Reading the interface between a minibinder and an anti-sigma factor antagonist

The target is an anti-sigma factor antagonist from Streptomyces: MLERSGMDITTSAELSAFVIGVHGDVDLHTAPALDAALAQALREKATRTVVDLSGTGFADSSILGSLLRALRDHREQGQRLILAGPMSDLVTRLFEVTGTLAAFETAPDARAAREQ

The starting design is a minibinder of 75 residues: PPRKDRLPRDLWARVEGATPPVSAAFKAWLDVFATEQGGGEVPDAVRERAVRDKDAALRVPDRLLYEMRRARKAQ

Folding the sequences together gives this model.
Amino acid sequence: MLERSGMDITTSAELSAFVIGVHGDVDLHTAPALDAALAQALREKATRTVVDLSGTGFADSSILGSLLRALRDHREQGQRLILAGPMSDLVTRLFEVTGTLAAFETAPDARAAREQ
Amino acid sequence: PPRKDRLPRDLWARVEGATPPVSAAFKAWLDVFATEQGGGEVPDAVRERAVRDKDAALRVPDRLLYEMRRARKAQ
């Protein structure tokens, strides 16, 4: 895995869930990789997409743009979008200062997100 | 209650001072989004204003989040 960027995206297609692991920092420069994974998730047959933020150390509002657009797109196709923790202190702070966490379905971890 | 973190006090004060306006603008945008998701109609002008207000509201929080990240990475 190339470690030059501040973020790596992993994906896993399972029977009922498409899981996107976000590793590192999300900002204007790295958000396009997350956007690509979210677009891929919409093409999958799974009924839910899990965005696993447990490896995300920092995120600015670029992640909110990505996640809210993806939420809109997922709902239009009848698919669920679930944010899985545990979230770092800085990622928690992003959601707190913007007041946006309530917009999203969340789970304590990716395992729970796959099955709730 | 506030944490006894390494965050500079002036940065934290700016976040607290901005949070209600940021939350309100973003919540208004999310309310438009939720209405349209539920099949309701929202006039284009209302949606466009909500988008602009949300984007404007995020500029200060983004600056603060970057400052907090820099402070932690500089350790």

The site on the target is a largely helical surface with a nonpolar middle, formed by F58, L64, L68, L90, L94, V97 and T98. Around it lie polar and charged target residues, including D25, D60, S61, R72, D89 and R93. The binder lays two helices across this surface. Helix 1 runs from target R93 and V97 toward L68 and R72, while helix 2 runs from target S61 past F58 toward D89. Both chains have an R69 and an R72, so watch which is meant. All structures and binding outcomes here are computer predictions, not measurements.

The first variant is F26Y+Y66L. In the starting design, binder F26 on helix 1 rests against target L64, L68, T98 and T100, while binder Y66 on helix 2 lies against target F58 and D60 and hydrogen bonds to D60. In the prediction, the pair appears detrimental to binding, and the starting design is kept. The variant has no reliable placement on the target, so its contacts cannot be read. Putting a hydroxyl among leucines could be costly, and so could removing the ring and hydrogen bond at position 66, but the effects cannot be separated.

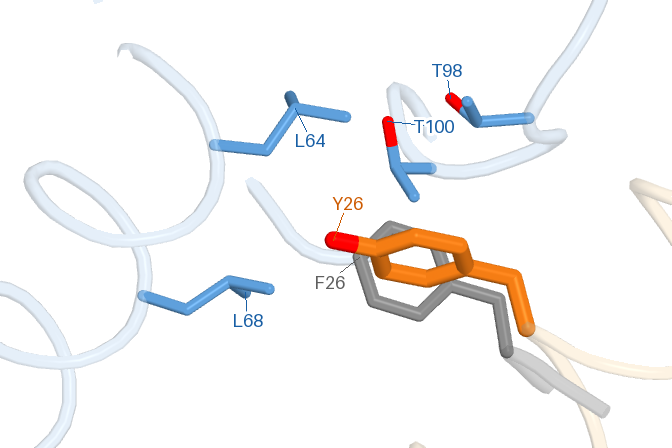
F26Y is shown with target L64, L68, T98 and T100, with the old side chain in gray, the new one in orange and target residues in blue. These views use one predicted model apiece and draw its polar contacts as dashes; the discussion ignores those that don't recur across predictions.

Next comes S23Q+L65M. Binder S23 on helix 1 only grazes target V97, T98 and G99, and binder L65 on helix 2 sits against target F58 and L94. The predicted outcome is a gain in binding, and this becomes the best design so far. Q23 hydrogen bonds to the backbone of target E96 and contacts G99, while M65 keeps the leucine's partners and adds target L90. Binder V22 also picks up target V97, though binder Q37 loses its hydrogen bond to the backbone of target R72. The longer side chains probably span gaps that the shorter ones leave open, although either edit could account for the gain.

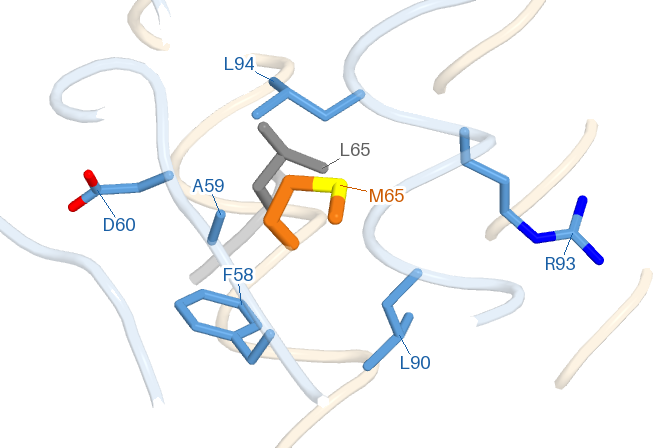
L65M is shown with target residues including F58, L90 and L94.

Y66L+R69F changes neighbors on helix 2. Binder Y66 contacts target F58 and hydrogen bonds to D60, and binder R69 leans on the same F58 while forming a salt bridge with target D25. The pair is predicted to impair binding and is set aside. L66 scarcely reaches F58, F69 lies against F58 and D25 with no charge to offer, and binder M65 loses target L90. The likely lesson is that this acidic edge favors side chains that can both cover F58 and partner a carboxylate.

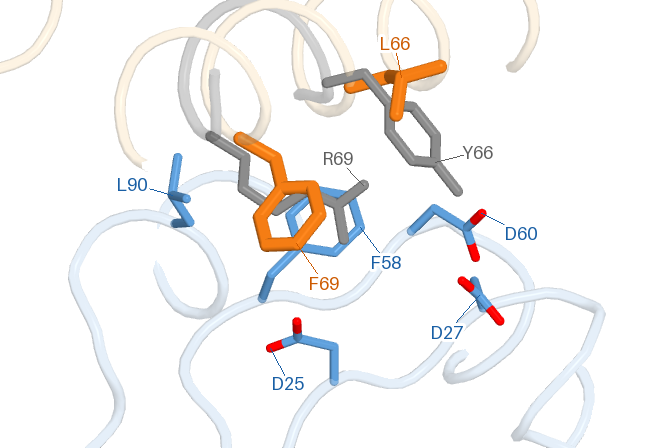
Y66L+R69F is shown with target D25, D27, F58, D60 and L90.

V22K alters a helix 1 valine that nestles against target V97 and T98. In its presence, predicted binding is greatly diminished, and the valine stays. No dependable bound structure emerges. A plausible reason is that lysine is too long for this close contact, and that burying its charge without a partner means giving up favorable interactions with water.

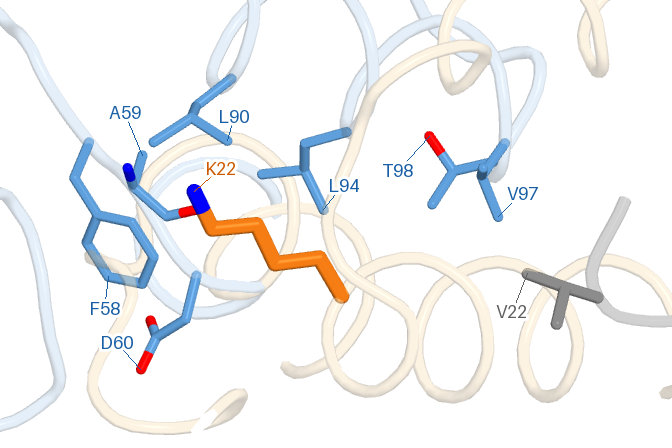
V22K is laid onto the earlier design's pose, with target residues including L94, V97 and T98.

Q37L lies at the far end of helix 1, where the glutamine touches target R72. The edit appears strongly detrimental to predicted binding and is dropped. The variant cannot be placed on the target with confidence. A polar amide may suit the surroundings of an arginine better than leucine does, but the glutamine's modest contact does not explain so large a loss.

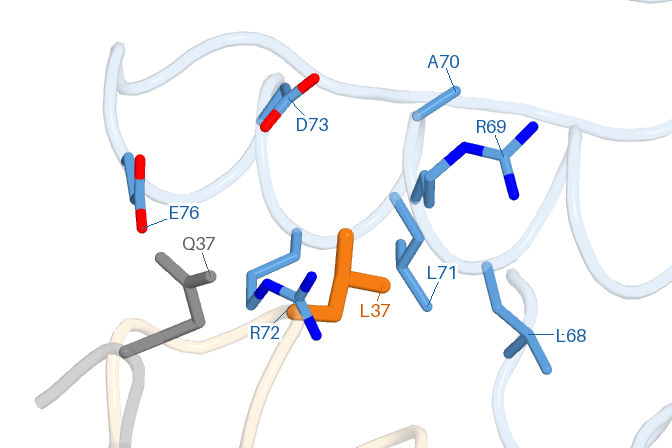
Q37L is laid onto the earlier design's pose, with target residues including L68, L71 and R72.

L30I+L58E edits both helices. In the best design so far, binder L30 only brushes target L68, and binder L58 rests on target S61. The computed outcome is a large loss of binding, so both leucines remain. Again there is no trustworthy pose to inspect. Glutamate may be repelled by target D60, next to S61, and isoleucine, which branches close to the backbone, may sit less easily in the helix. Neither is tested alone.

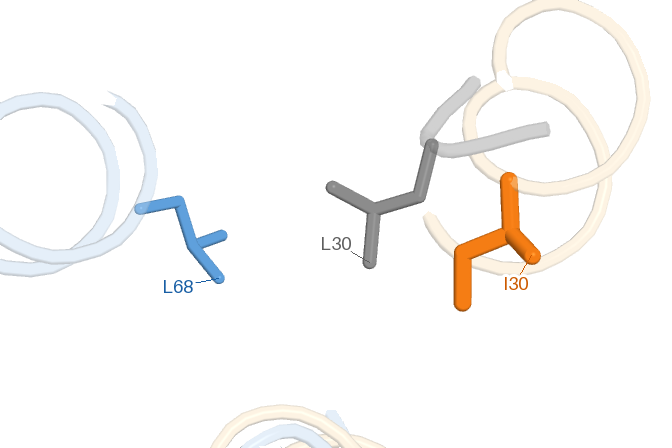
L30I is laid onto the earlier design's pose beside target L68.

P61L replaces a helix 2 proline that contacts target V97. It is predicted to improve binding greatly and is carried forward. L61 reaches target S61, L94 and T98 as well as V97. Elsewhere, binder R3 gains a salt bridge with target E96 while coming near the like charge of target R93, and binder Q37 loses touch with target R72. Leucine probably fills space over the nonpolar middle of the site. It also restores the backbone amide hydrogen that proline lacks, which may steady the helix.

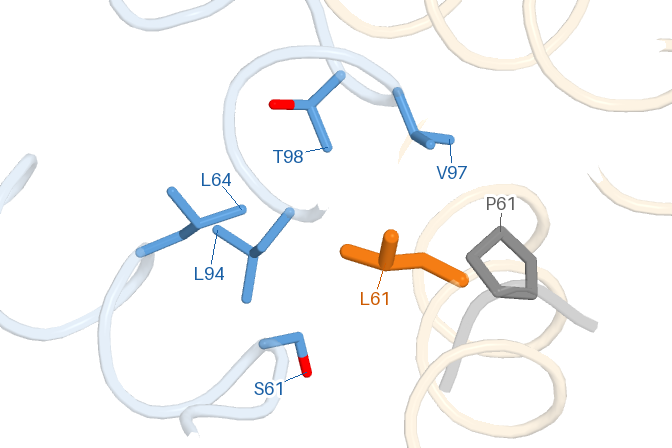
P61L is shown with target S61, L64, L94, V97 and T98.

F26M+L61V revisits two positions. Binder F26 now contacts target L64, T98 and T100, and binder L61 touches target S61, L94, V97 and T98. With these edits, modelled binding appears enhanced, and both join the best design so far. M26 and V61 each contact only target T98. Binder F33 gains target L68, and binder Q37 regains its contact and backbone hydrogen bond with target R72, while binder R3 leaves target E96 and R93 and binder Q23 loses a contact with T98. Slimmer side chains may let the far end of helix 1 settle closer, though neither edit can be credited alone. Notice that the edited residues can touch less of the target while the design as a whole improves.

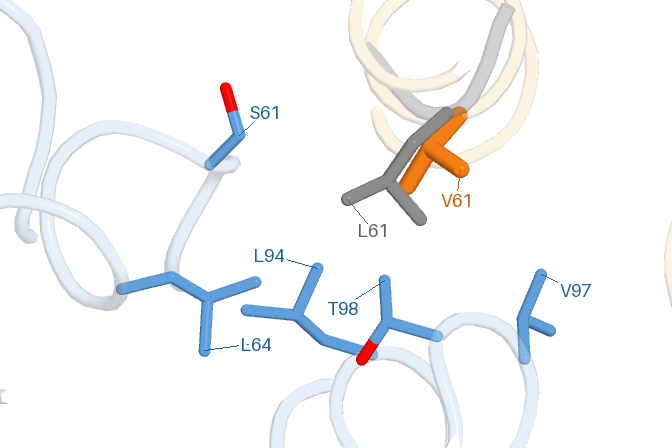
L61V is shown with target S61, L64, L94, V97 and T98.

D62P changes a helix 2 aspartate that hydrogen bonds to the side chain and backbone of target S61, while lying against the like charge of target D60. The edit appears strongly detrimental to computed binding and is not kept. P62 still touches D60 and S61, but the hydrogen bonds vanish and the binder shifts. Binder V22 loses target V97, and binder L30 and F33 lose target L68. Proline probably both removes a polar anchor and distorts the helix.

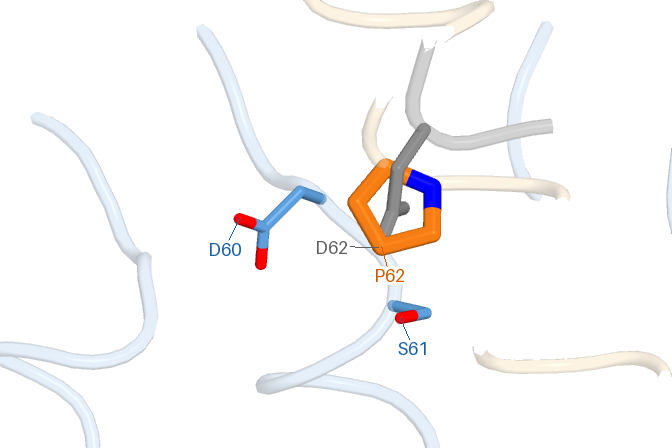
D62P is shown with target D60 and S61.

G38R+R72L pairs a helix 1 glycine that has no lasting target contact with binder R72 on helix 2, which forms a salt bridge with target D89 and rests on L90. The predicted outcome is no real change in binding, and the best design so far stands. R38 finds no steady partner, and L72 keeps L90 without the salt bridge. That bridge may be worth little because it lies at the rim, where water competes for both charges.

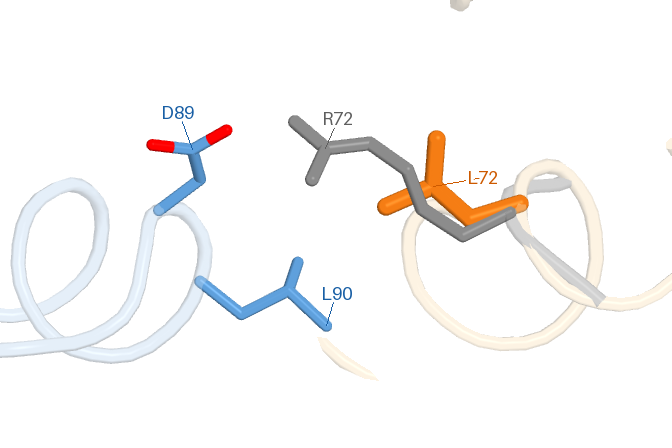
Binder edit R72L is shown with target D89 and L90.

R72D reverses the charge of the same binder arginine, the partner of target D89 and L90. It appears to have essentially no effect on predicted binding and is not adopted. D72 makes only glancing contact with L90. An acid might be expected to repel D89, but this short side chain presumably stays far enough away, in solvent.

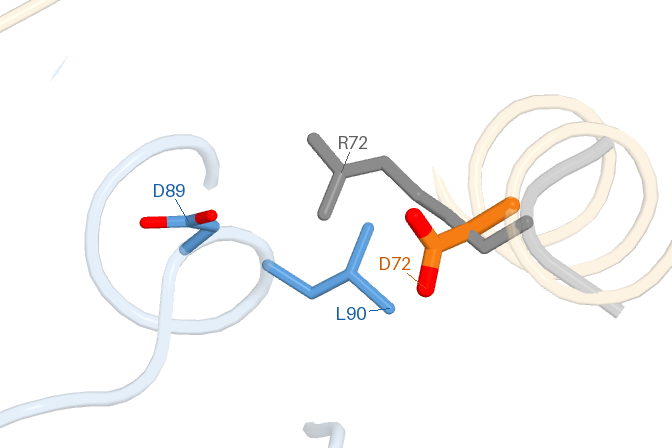
Binder edit R72D is shown with target D89 and L90.

R72L is then made alone, again replacing the arginine that meets target D89 and L90. In its presence, modelled binding appears unaffected, so the arginine remains. L72 rests on L90 as before. This suggests that G38R is not masking a sizeable gain or loss in the earlier pair.

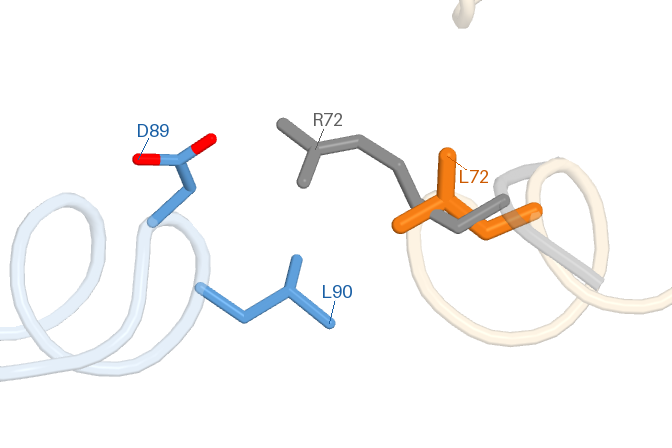
The single edit R72L is shown with target D89 and L90.

R6M+F33I changes binder R6, a loop residue that just skims target D89, and binder F33, which lies against target L68 and R72. The pair appears inconsequential for predicted binding and is not carried forward. Neither new residue holds a steady contact. The hydrogen bond from binder Q37 to target R72 also goes, as does the salt bridge from binder R72 to target D89. The contacts do not explain why so little changes, unless these outlying interactions contribute little.

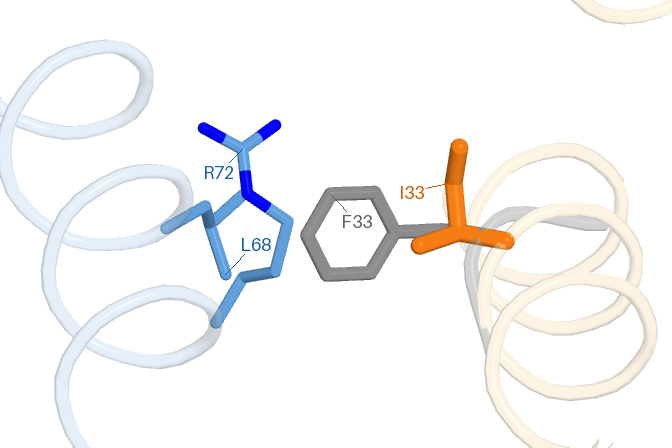
F33I is shown with target L68 and R72.

P2S+R72E combines a loop proline that has no stable target contact with another replacement of binder R72, beside target D89 and L90. The computed outcome is no real change in binding, and neither edit is retained. S2 remains unengaged, and E72 lies on L90 with no salt bridge. Tolerance of this longer acid supports the idea that charge matters little here.

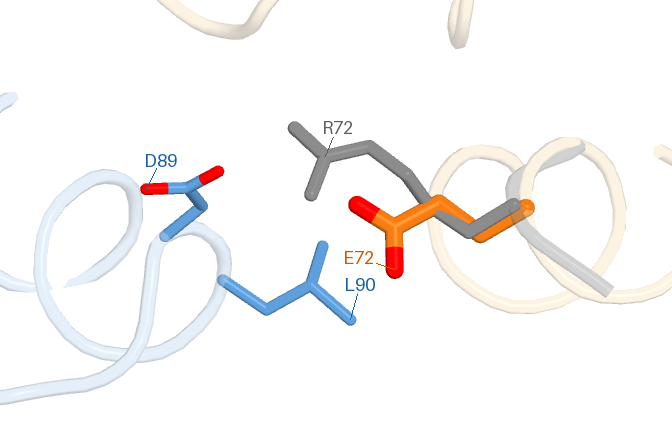
Binder edit R72E is shown with target D89 and L90.

M65I+R72K edits binder M65, which contacts target F58, L90 and L94, along with the binder arginine that meets D89 and L90. The pair is predicted to have no appreciable effect on binding, and the best design so far is unchanged. I65 keeps F58 and L94 and trades L90 for target R93, while K72 preserves the arginine's interactions. Binder D62 no longer rests against target D60. Both edits conserve side-chain character, which probably explains the even result.

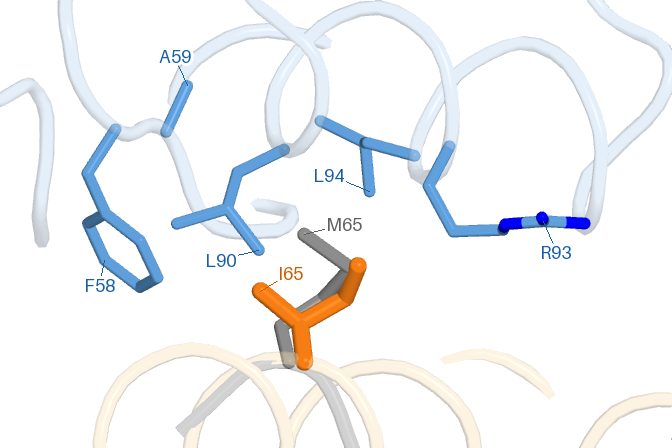
M65I is shown with target F58, A59, L90, R93 and L94.

D62M returns to the binder aspartate that hydrogen bonds to target S61 and sits close to target D60. With this edit, predicted binding appears diminished, and the aspartate stays. M62 contacts D60 but loses S61. Binder Q23 gains target T98, and binder F33 loses target L68. Methionine and proline both remove the apparent charge clash and both do worse, so the hydrogen bonding to S61 probably outweighs the repulsion.

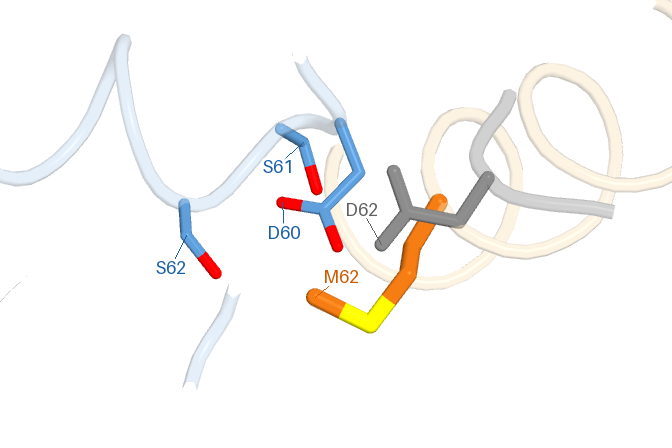
D62M is shown with target D60, S61 and S62.

The best design overall carries S23Q+F26M+P61V+L65M, has a confidently modelled interface, and is predicted to bind far better than the start: PPRKDRLPRDLWARVEGATPPVQAAMKAWLDVFATEQGGGEVPDAVRERAVRDKDAALRVVDRLMYEMRRARKAQ

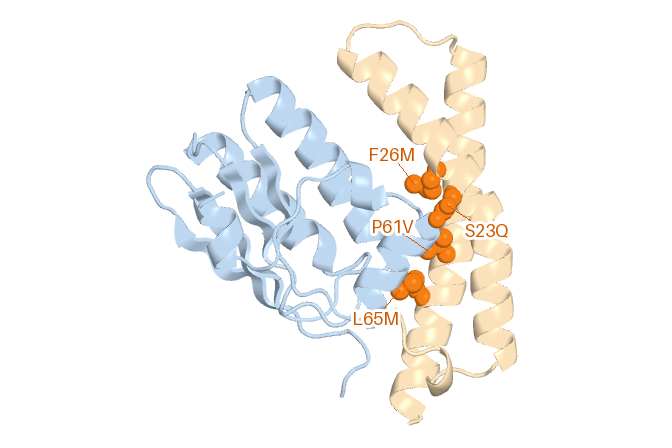
The whole final complex is shown with the target in pale blue, the binder in pale orange and the side chains that differ from the start as orange spheres.

For this target, the predictions favor a binder that covers the middle of the site with nonpolar side chains of moderate size. Binder V22, M26 and V61 gather around target T98, and methionine or isoleucine at binder position 65 covers target F58 and L94. Replacing proline at position 61 with an aliphatic residue gives the clearest predicted gain from a single edit, whereas lysine at position 22 is strongly disfavored.

Around that middle, the predictions favor specific polar partners. The best supported is binder D62 with target S61. Binder Q23 with the target E96 backbone, binder Y66 with target D60 and binder R69 with target D25 also look useful, though that evidence comes from paired edits. Glutamine is strongly preferred to leucine at binder position 37, while binder position 72 accepts positive, negative and nonpolar side chains alike. The predictions argue against proline at binder positions 61 and 62, against the combination L30I+L58E, against placing charge on the nonpolar middle, and against trading the polar partners of target D25, D60 and S61 for purely nonpolar bulk.